What each mutation does to a nanobody on a GNAT acetyltransferase

How does a small protein hold on to a surface that is greasy in one place and charged in the next? That is the problem posed by this target, a GNAT acetyltransferase from Bacillaceae. A binder must bury oily side chains without stranding them beside charges, and place its own charges where they meet opposites. The binder here is a nanobody, a single antibody domain that reaches its target largely through three variable loops, CDR1, CDR2 and CDR3. Every structure and every outcome below is computed by a prediction model; no assay has measured any of this binding.

The target's sequence: MLKKEGKEIQAYAYFEVNPDIAEASLEYIGVAKAWRNSGLGTKMLKEAVTEMFSFPTIKEIKLVVQYSNGPANHIYFKTGFKQQDRLISYVLKR

The starting nanobody's sequence: EVQLVESGGGLVQPGGSLRLSCAASGFDVSDDFMAWFRQAPGKEREGVSGISPRGGSTYYADSVKGRFTISSDNAKNTVYLQMNSLRPEDTAVYYCARGSWITISGHLLLTYDYWGKGTLVTVSS

Residues are numbered straight along each chain as shown, not by an antibody scheme. On the target, the site combines a strand running from Glu8 to Phe15 with helical residues that include Trp35, Leu40, Lys43, Met44, Glu47 and Glu51. Lys4 and Lys7 lie in a loop nearby. The starting nanobody has no placement on this surface that the model trusts, so at first we have no contacts to reason from. We call the best design so far the template, and each variant is compared with it.

1. Is the G106F/Y112H variant a stronger binder than the template? No, it is predicted to be weaker, and the template stays as it is. Both residues sit in the binder's CDR3. Gly106 has no side chain and gains a large aromatic one, while Tyr112 becomes a smaller, more polar histidine. Neither design is placed confidently, so contacts cannot explain the drop or divide it between the two mutations.

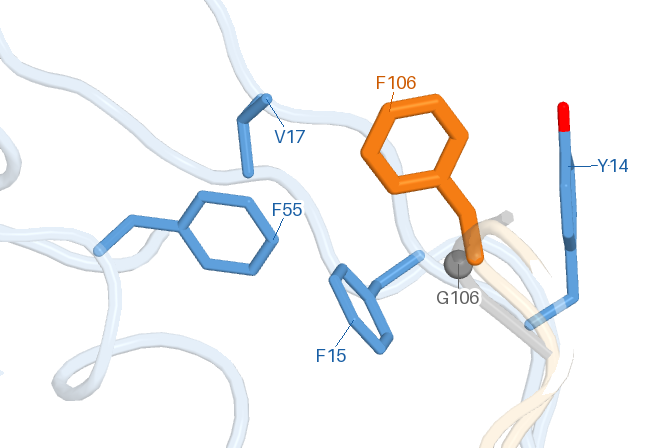
G106F in close-up, with the old side chain in gray, the new one in orange and the target's Tyr14, Phe15, Val17 and Phe55 in blue. The close-ups each come from a single predicted structure, whose polar contacts are dashed; the text goes by what most predictions agree on, which may be fewer bonds.

2. Tell me plainly, does F33L/Y112R help or harm the binder's binding? It harms it, according to the prediction, and neither mutation is kept. Phe33, in CDR1, loses its aromatic ring for a leucine. Tyr112, in CDR3, gives up its ring for a long, positively charged arginine. Again there is no trusted placement before or after, so the cause stays open.

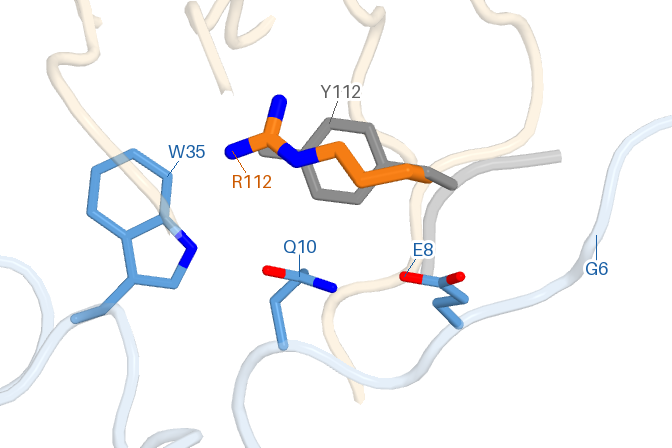
Y112R in close-up, with the target's Gly6, Glu8, Gln10 and Trp35.

3. How does G55D/W101F alter the way the binder recognises the target? Recognition is predicted to improve, and both mutations enter the template. The binder now has a placement with contacts we can read. Asp55, in CDR2, lightly touches the target's Lys43, and Phe101, in CDR3, packs against Lys43, Met44 and Glu47. Opposite charges at Asp55 and Lys43 probably suit each other, but the two mutations arrive together, so neither can claim the gain.

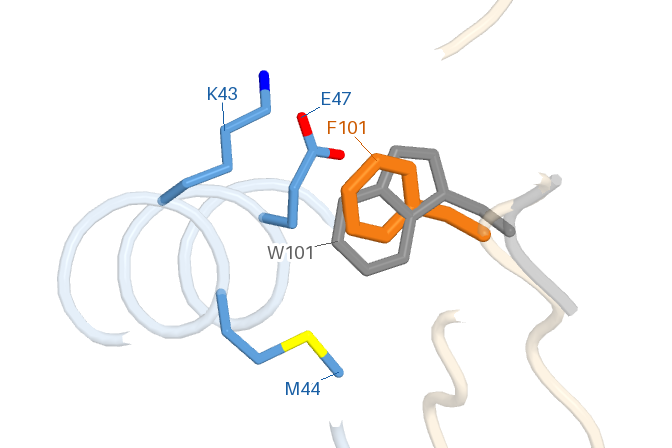
W101F in close-up, with the target's Lys43, Met44 and Glu47.

4. Does G106A/L110T leave binding intact? No, the model expects it to be severely impaired, and the template is unchanged. In the template, Gly106 makes a backbone hydrogen bond with the target's Phe15. Leu110, also in CDR3, makes backbone hydrogen bonds with Gln10 and Ala11, while its side chain packs on Ala11 and Leu40. In the variant, none of this can be placed with confidence. Threonine is more polar than leucine and probably suits that oily pocket less, though the alanine may share the blame.

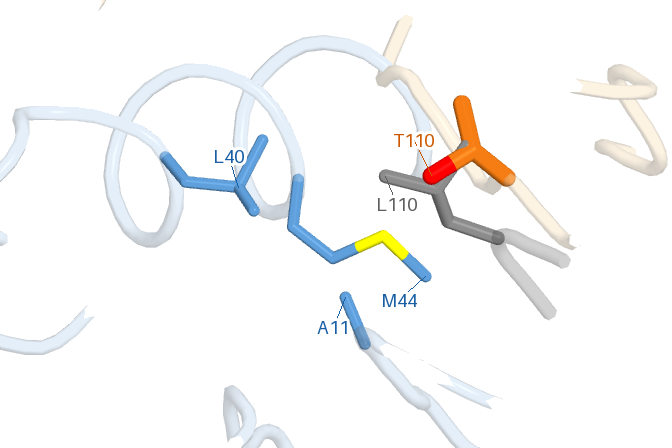
L110T in close-up, laid onto the earlier design's pose, with the target's Ala11, Leu40 and Met44.

5. Is the T111L variant a stronger binder than the template? No, the prediction makes it weaker, and Thr111 stays. This CDR3 threonine packs against the target's Ile9, and once it is leucine that contact is no longer confidently placed. A greasy leucine beside a greasy isoleucine sounds like an improvement, and the contacts do not tell us why it isn't one here.

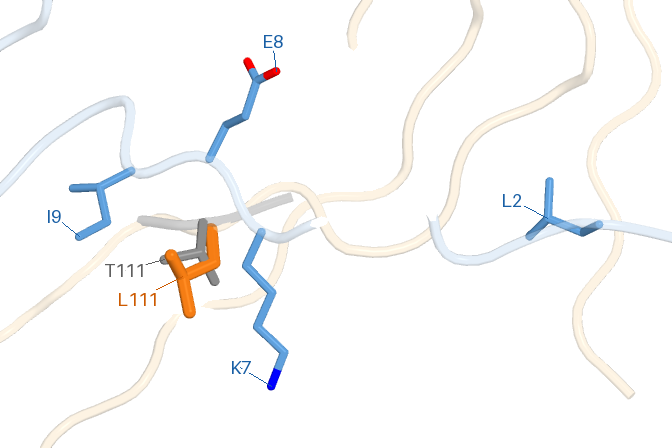
T111L in close-up, with the target's Leu2, Lys7, Glu8 and Ile9.

6. Tell me plainly, does G106K/L110F help or harm? It is predicted to harm binding, and the template stands. Gly106 loses its backbone bond with the target's Phe15, and Leu110 loses its backbone bonds with Gln10 and Ala11 along with its packing on Ala11 and Leu40. Both replacements are much bulkier than what they replace, so crowding is a fair suspicion, but the pair cannot be separated.

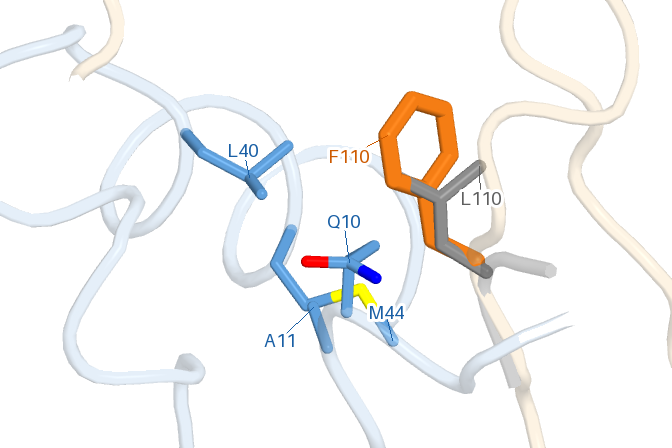
L110F in close-up, with the target's Gln10, Ala11, Leu40 and Met44.

7. How does F101W/L108A alter recognition? It worsens, by the model's reckoning, and neither mutation is adopted. Phe101 had packed on the target's Lys43, Met44 and Glu47. Its CDR3 neighbour Leu108 had packed on Ala13, Met44, Glu47 and Ala48, with a backbone hydrogen bond to Ala13. The variant holds none of these confidently. Alanine offers much less oily surface than leucine, which may be part of the cost, and the share due to tryptophan is unknown.

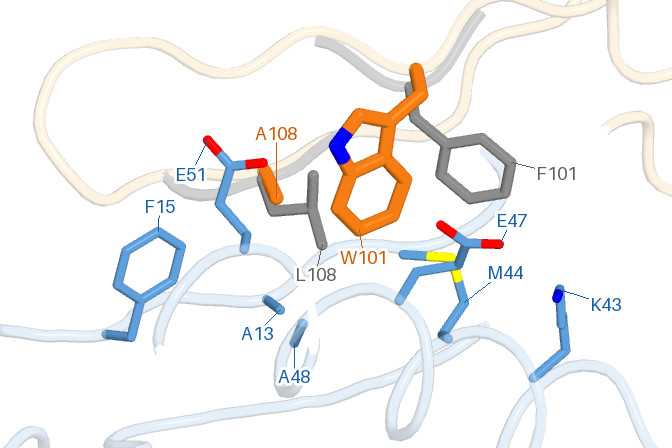
L108A and F101W in close-up, with the target's Ala13, Phe15, Lys43, Met44, Glu47, Ala48 and Glu51.

8. Does L109A/T111L leave binding intact? Yes, and it is predicted to improve it, so both mutations join the template. In CDR3, Ala109 keeps its packing on the target's Ile9 but gives up Tyr12, while Leu111 now packs on Lys7, Glu8 and Ile9. There are losses too: Phe37 leaves Trp35, Ser52 loses a hydrogen bond to Lys43, and Leu108 no longer packs on Ala13. T111L alone was predicted to weaken the same template, so its value appears to depend on the smaller residue at 109. L109A has not been tried by itself.

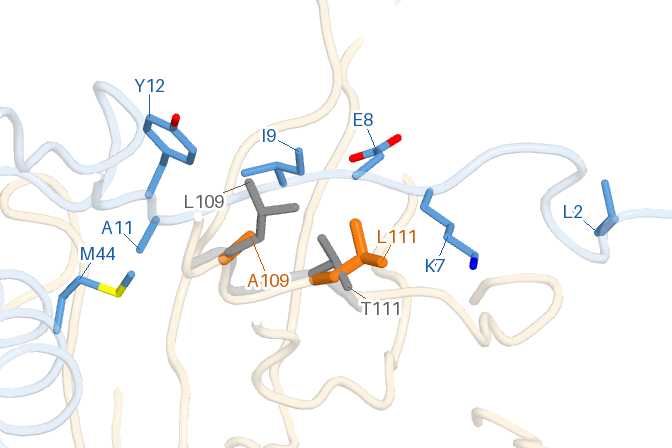
T111L and L109A in close-up, with the target's Leu2, Lys7, Glu8, Ile9, Ala11, Tyr12 and Met44.

9. Is the L111G variant a stronger binder than the template? No, it is predicted to be far weaker, and Leu111 stays. Leucine packs on the target's Lys7, Glu8 and Ile9; glycine only grazes Glu8 and Ile9. Here a single mutation changes, so the loss belongs to it. The likely reason is simple: glycine has no side chain to cover that surface.

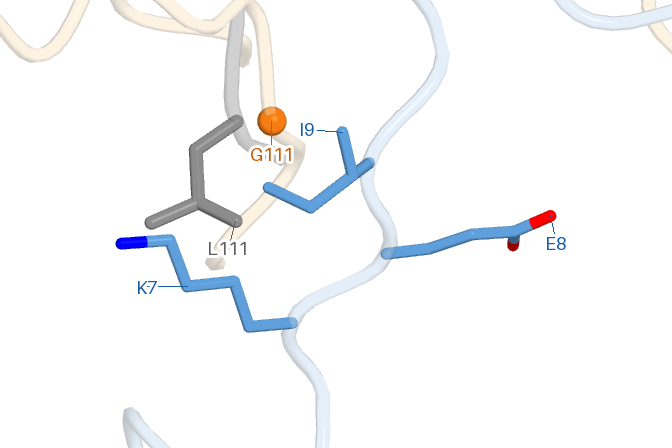
L111G in close-up, with the target's Lys7, Glu8 and Ile9.

10. Tell me plainly, does G106A help or harm, now that it stands alone? It harms binding badly, the model says, and Gly106 remains. The backbone hydrogen bond between Gly106 and the target's Phe15 is no longer confidently placed. Alanine adds only one methyl group, so even that much bulk seems to be too much at this point in CDR3.

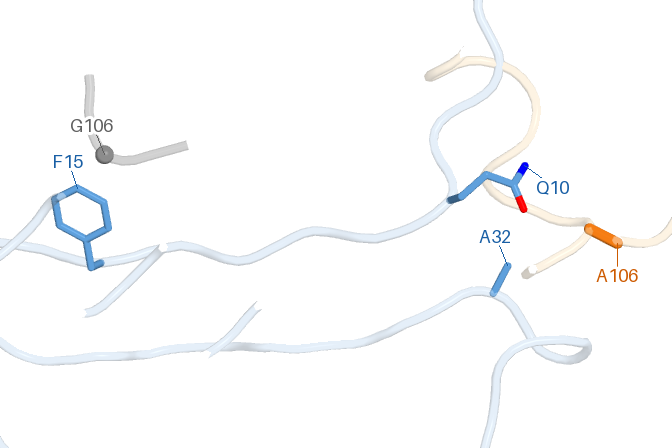
G106A in close-up, laid onto the earlier design's pose, with the target's Gln10, Phe15 and Ala32.

11. How does L110V alter the way the binder recognises the target? Recognition is predicted to become far worse, and the template keeps Leu110. The backbone bonds with the target's Gln10 and Ala11, and the packing on Ala11 and Leu40, all lose their confident placement. Valine is as greasy as leucine in kind but smaller, which suggests that size matters here as well as oiliness.

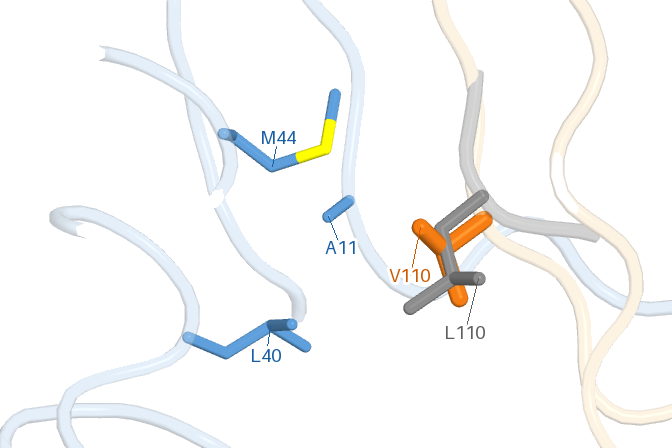
L110V in close-up, with the target's Ala11, Leu40 and Met44.

12. Does D55L leave binding intact? No, the prediction has it greatly impaired, and Asp55 is retained. In CDR2, Asp55 touches the target's Lys43 only lightly, yet replacing it costs the whole confident placement. Leucine carries no charge to answer the lysine's, and that is the most likely reason.

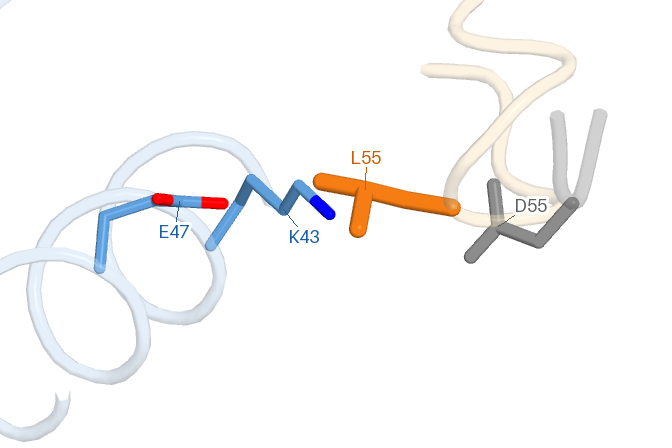
D55L in close-up, laid onto the earlier design's pose, with the target's Lys43 and Glu47.

13. Is the L111I/Y112S variant a stronger binder than the template? No, much weaker by prediction, and neither mutation is carried on. Leu111 had packed on the target's Lys7, Glu8 and Ile9. Tyr112 had packed on Gln10 and made a backbone hydrogen bond with Glu8. The variant keeps no confident contact at either position. Serine is far smaller than tyrosine and may leave Gln10 uncovered, but the isoleucine could matter as well.

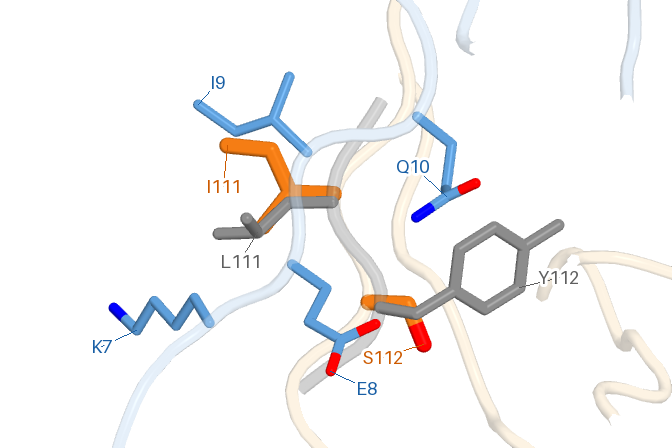
L111I and Y112S in close-up, laid onto the earlier design's pose, with the target's Lys7, Glu8, Ile9 and Gln10.

14. Tell me plainly, does L108M/D113K help or harm? It is predicted to harm binding, and the template does not change. Met108 reproduces every contact of Leu108: the backbone bond with the target's Ala13 and the packing on Met44, Glu47, Ala48 and Glu51. At the far end of CDR3, Asp113 packs on Lys7, whereas Lys113 only brushes Glu5. Nearby, Leu111 loses Lys7 and Glu8, and Tyr112 loses its backbone bond with Glu8. Suspicion falls on putting a positive charge where the target is already positive, though the pair was not split.

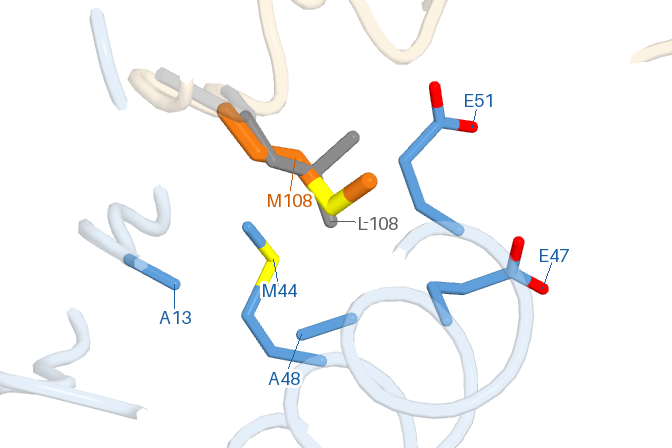
L108M in close-up, with the target's Ala13, Met44, Glu47, Ala48 and Glu51.

15. How does T103P/L108P alter recognition? The model expects it to be much worse, and both prolines are left out. Thr103, in CDR3, had packed on the target's Glu51, and Leu108 had its backbone bond with Ala13 and its packing on Met44, Glu47, Ala48 and Glu51. No confident contact survives at either position. Proline is smaller than leucine and would cover less of that surface, but which proline does more damage is unknown.

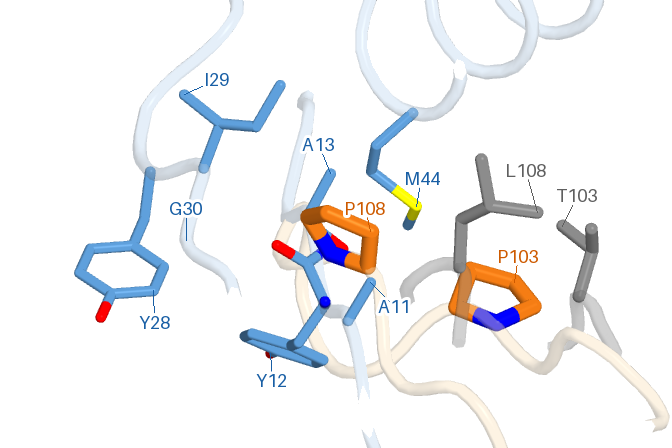
L108P and T103P in close-up, laid onto the earlier design's pose, with the target's Ala11, Tyr12, Ala13, Tyr28, Ile29, Gly30 and Met44.

16. Does Y112F leave binding intact? Yes, and it is predicted to improve it greatly, so Phe112 enters the template. The mutation removes one hydroxyl group and keeps the ring. Phe112 still makes the backbone hydrogen bond with the target's Glu8 and still packs on Gln10. Elsewhere, Thr103 gains a hydrogen bond to Glu51, and Leu111 loses its packing on Ile9. Perhaps the polar hydroxyl was a burden in this spot, but contacts that change so little do not really account for so large a gain.

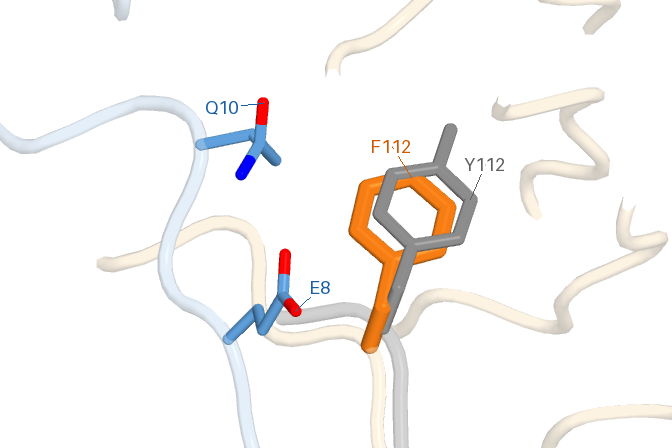
Y112F in close-up, with the target's Glu8 and Gln10.

17. Is the T103S/A109E variant a stronger binder than the template? No, it is predicted to be far weaker, and neither mutation is taken up. Thr103 packs on the target's Phe15 and Glu51 and hydrogen-bonds to Glu51, while Ala109 packs on Ile9. All of that loses its confident placement. Glutamate brings a charge to face an oily isoleucine, a likely mismatch, but serine's part cannot be ruled out.

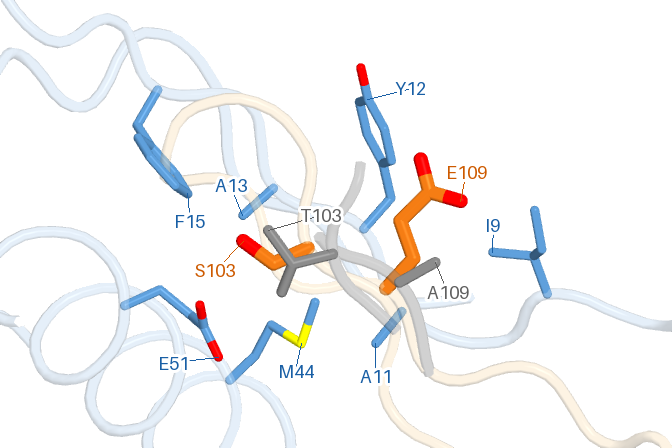
T103S and A109E in close-up, laid onto the earlier design's pose, with the target's Ile9, Ala11, Tyr12, Ala13, Phe15, Met44 and Glu51.

18. Tell me plainly, does D113G help or harm? It harms binding severely, by prediction, and Asp113 stays. The aspartate makes only light contact with the target's Lys4, Gly6 and Lys7. With glycine there, the nanobody is modelled in a different pose, in which residue 113 grazes Phe15 and Phe55 instead. The probable loss is the negative charge near two lysines.

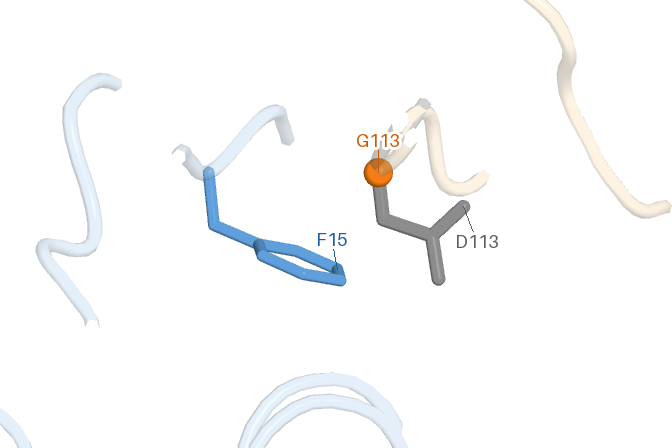
D113G in close-up, with the old binder laid onto the new pose and the target's Phe15 shown.

19. How does S52D/I104H alter the way the binder recognises the target? Recognition is predicted to stay about the same, so the template is left alone. In CDR2, Ser52 only grazes the target's Lys43; Asp52 packs on it and forms a salt bridge, but also sits near Glu47, a like charge. The binder's Arg54 now pairs with Glu47 while lying close to Lys43. Position 104, in CDR3, has no steady contact with either residue. The new attractions and repulsions may roughly cancel.

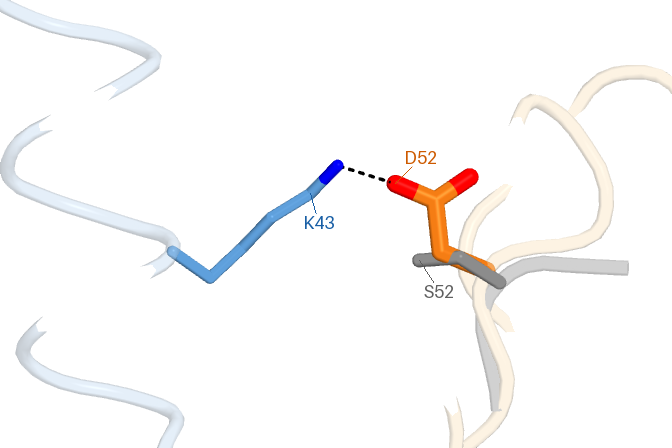
S52D in close-up, with the target's Lys43.

The best design is therefore the template that carries G55D, W101F, L109A, T111L and Y112F. It is predicted to bind far better than the starting nanobody, and its modelled interface is a confident one.

The final nanobody's sequence: EVQLVESGGGLVQPGGSLRLSCAASGFDVSDDFMAWFRQAPGKEREGVSGISPRDGSTYYADSVKGRFTISSDNAKNTVYLQMNSLRPEDTAVYYCARGSFITISGHLALLFDYWGKGTLVTVSS

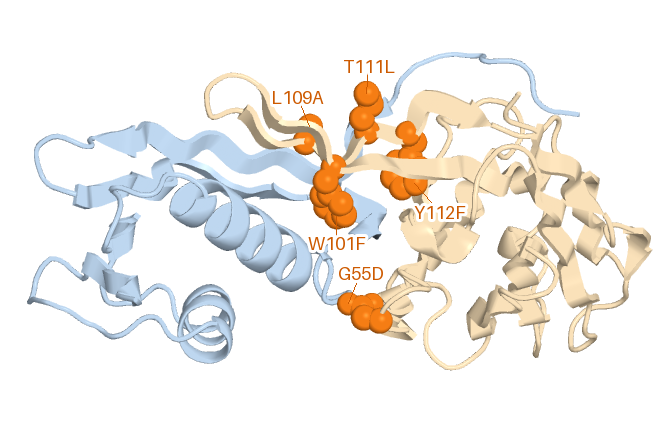
The whole final complex, with the target in pale blue, the binder in pale orange and the side chains that differ from the start as orange spheres.

So what does this target want from a binder? The predictions favor a CDR3 that runs along the strand from Glu8 to Phe15, with backbone hydrogen bonds from positions 106, 108, 110 and 112. Position 106 should stay glycine: alanine alone is costly, and the variants with phenylalanine or lysine also fall. Position 110 wants leucine, since valine alone is too little, and threonine and phenylalanine fare badly in pairs. Leucine also suits 108, against Met44 and its neighbours; alanine and proline there belong to losing pairs, while methionine keeps the contacts.

At 111, leucine is favored once 109 is alanine, and glycine is clearly poor. Position 112 wants phenylalanine, an aromatic ring without the hydroxyl. Phenylalanine at 101 and threonine at 103 belong to the best design, but their alternatives were tried only in pairs, so that preference is less certain.

Charge needs matching. Aspartate at 55 answers Lys43, and aspartate at 113 sits near Lys4 and Lys7; removing either negative charge is predicted to be expensive. Around this core, the final model also shows Tyr59 packing across Trp35, Leu40 and Lys43, and Arg45 in a salt bridge with Glu8, though neither was tested by mutation. What the predictions advise against is bulk at 106, a shortened side chain at 110 or 111, and, more tentatively, a charge facing Ile9 or a positive one beside Lys7.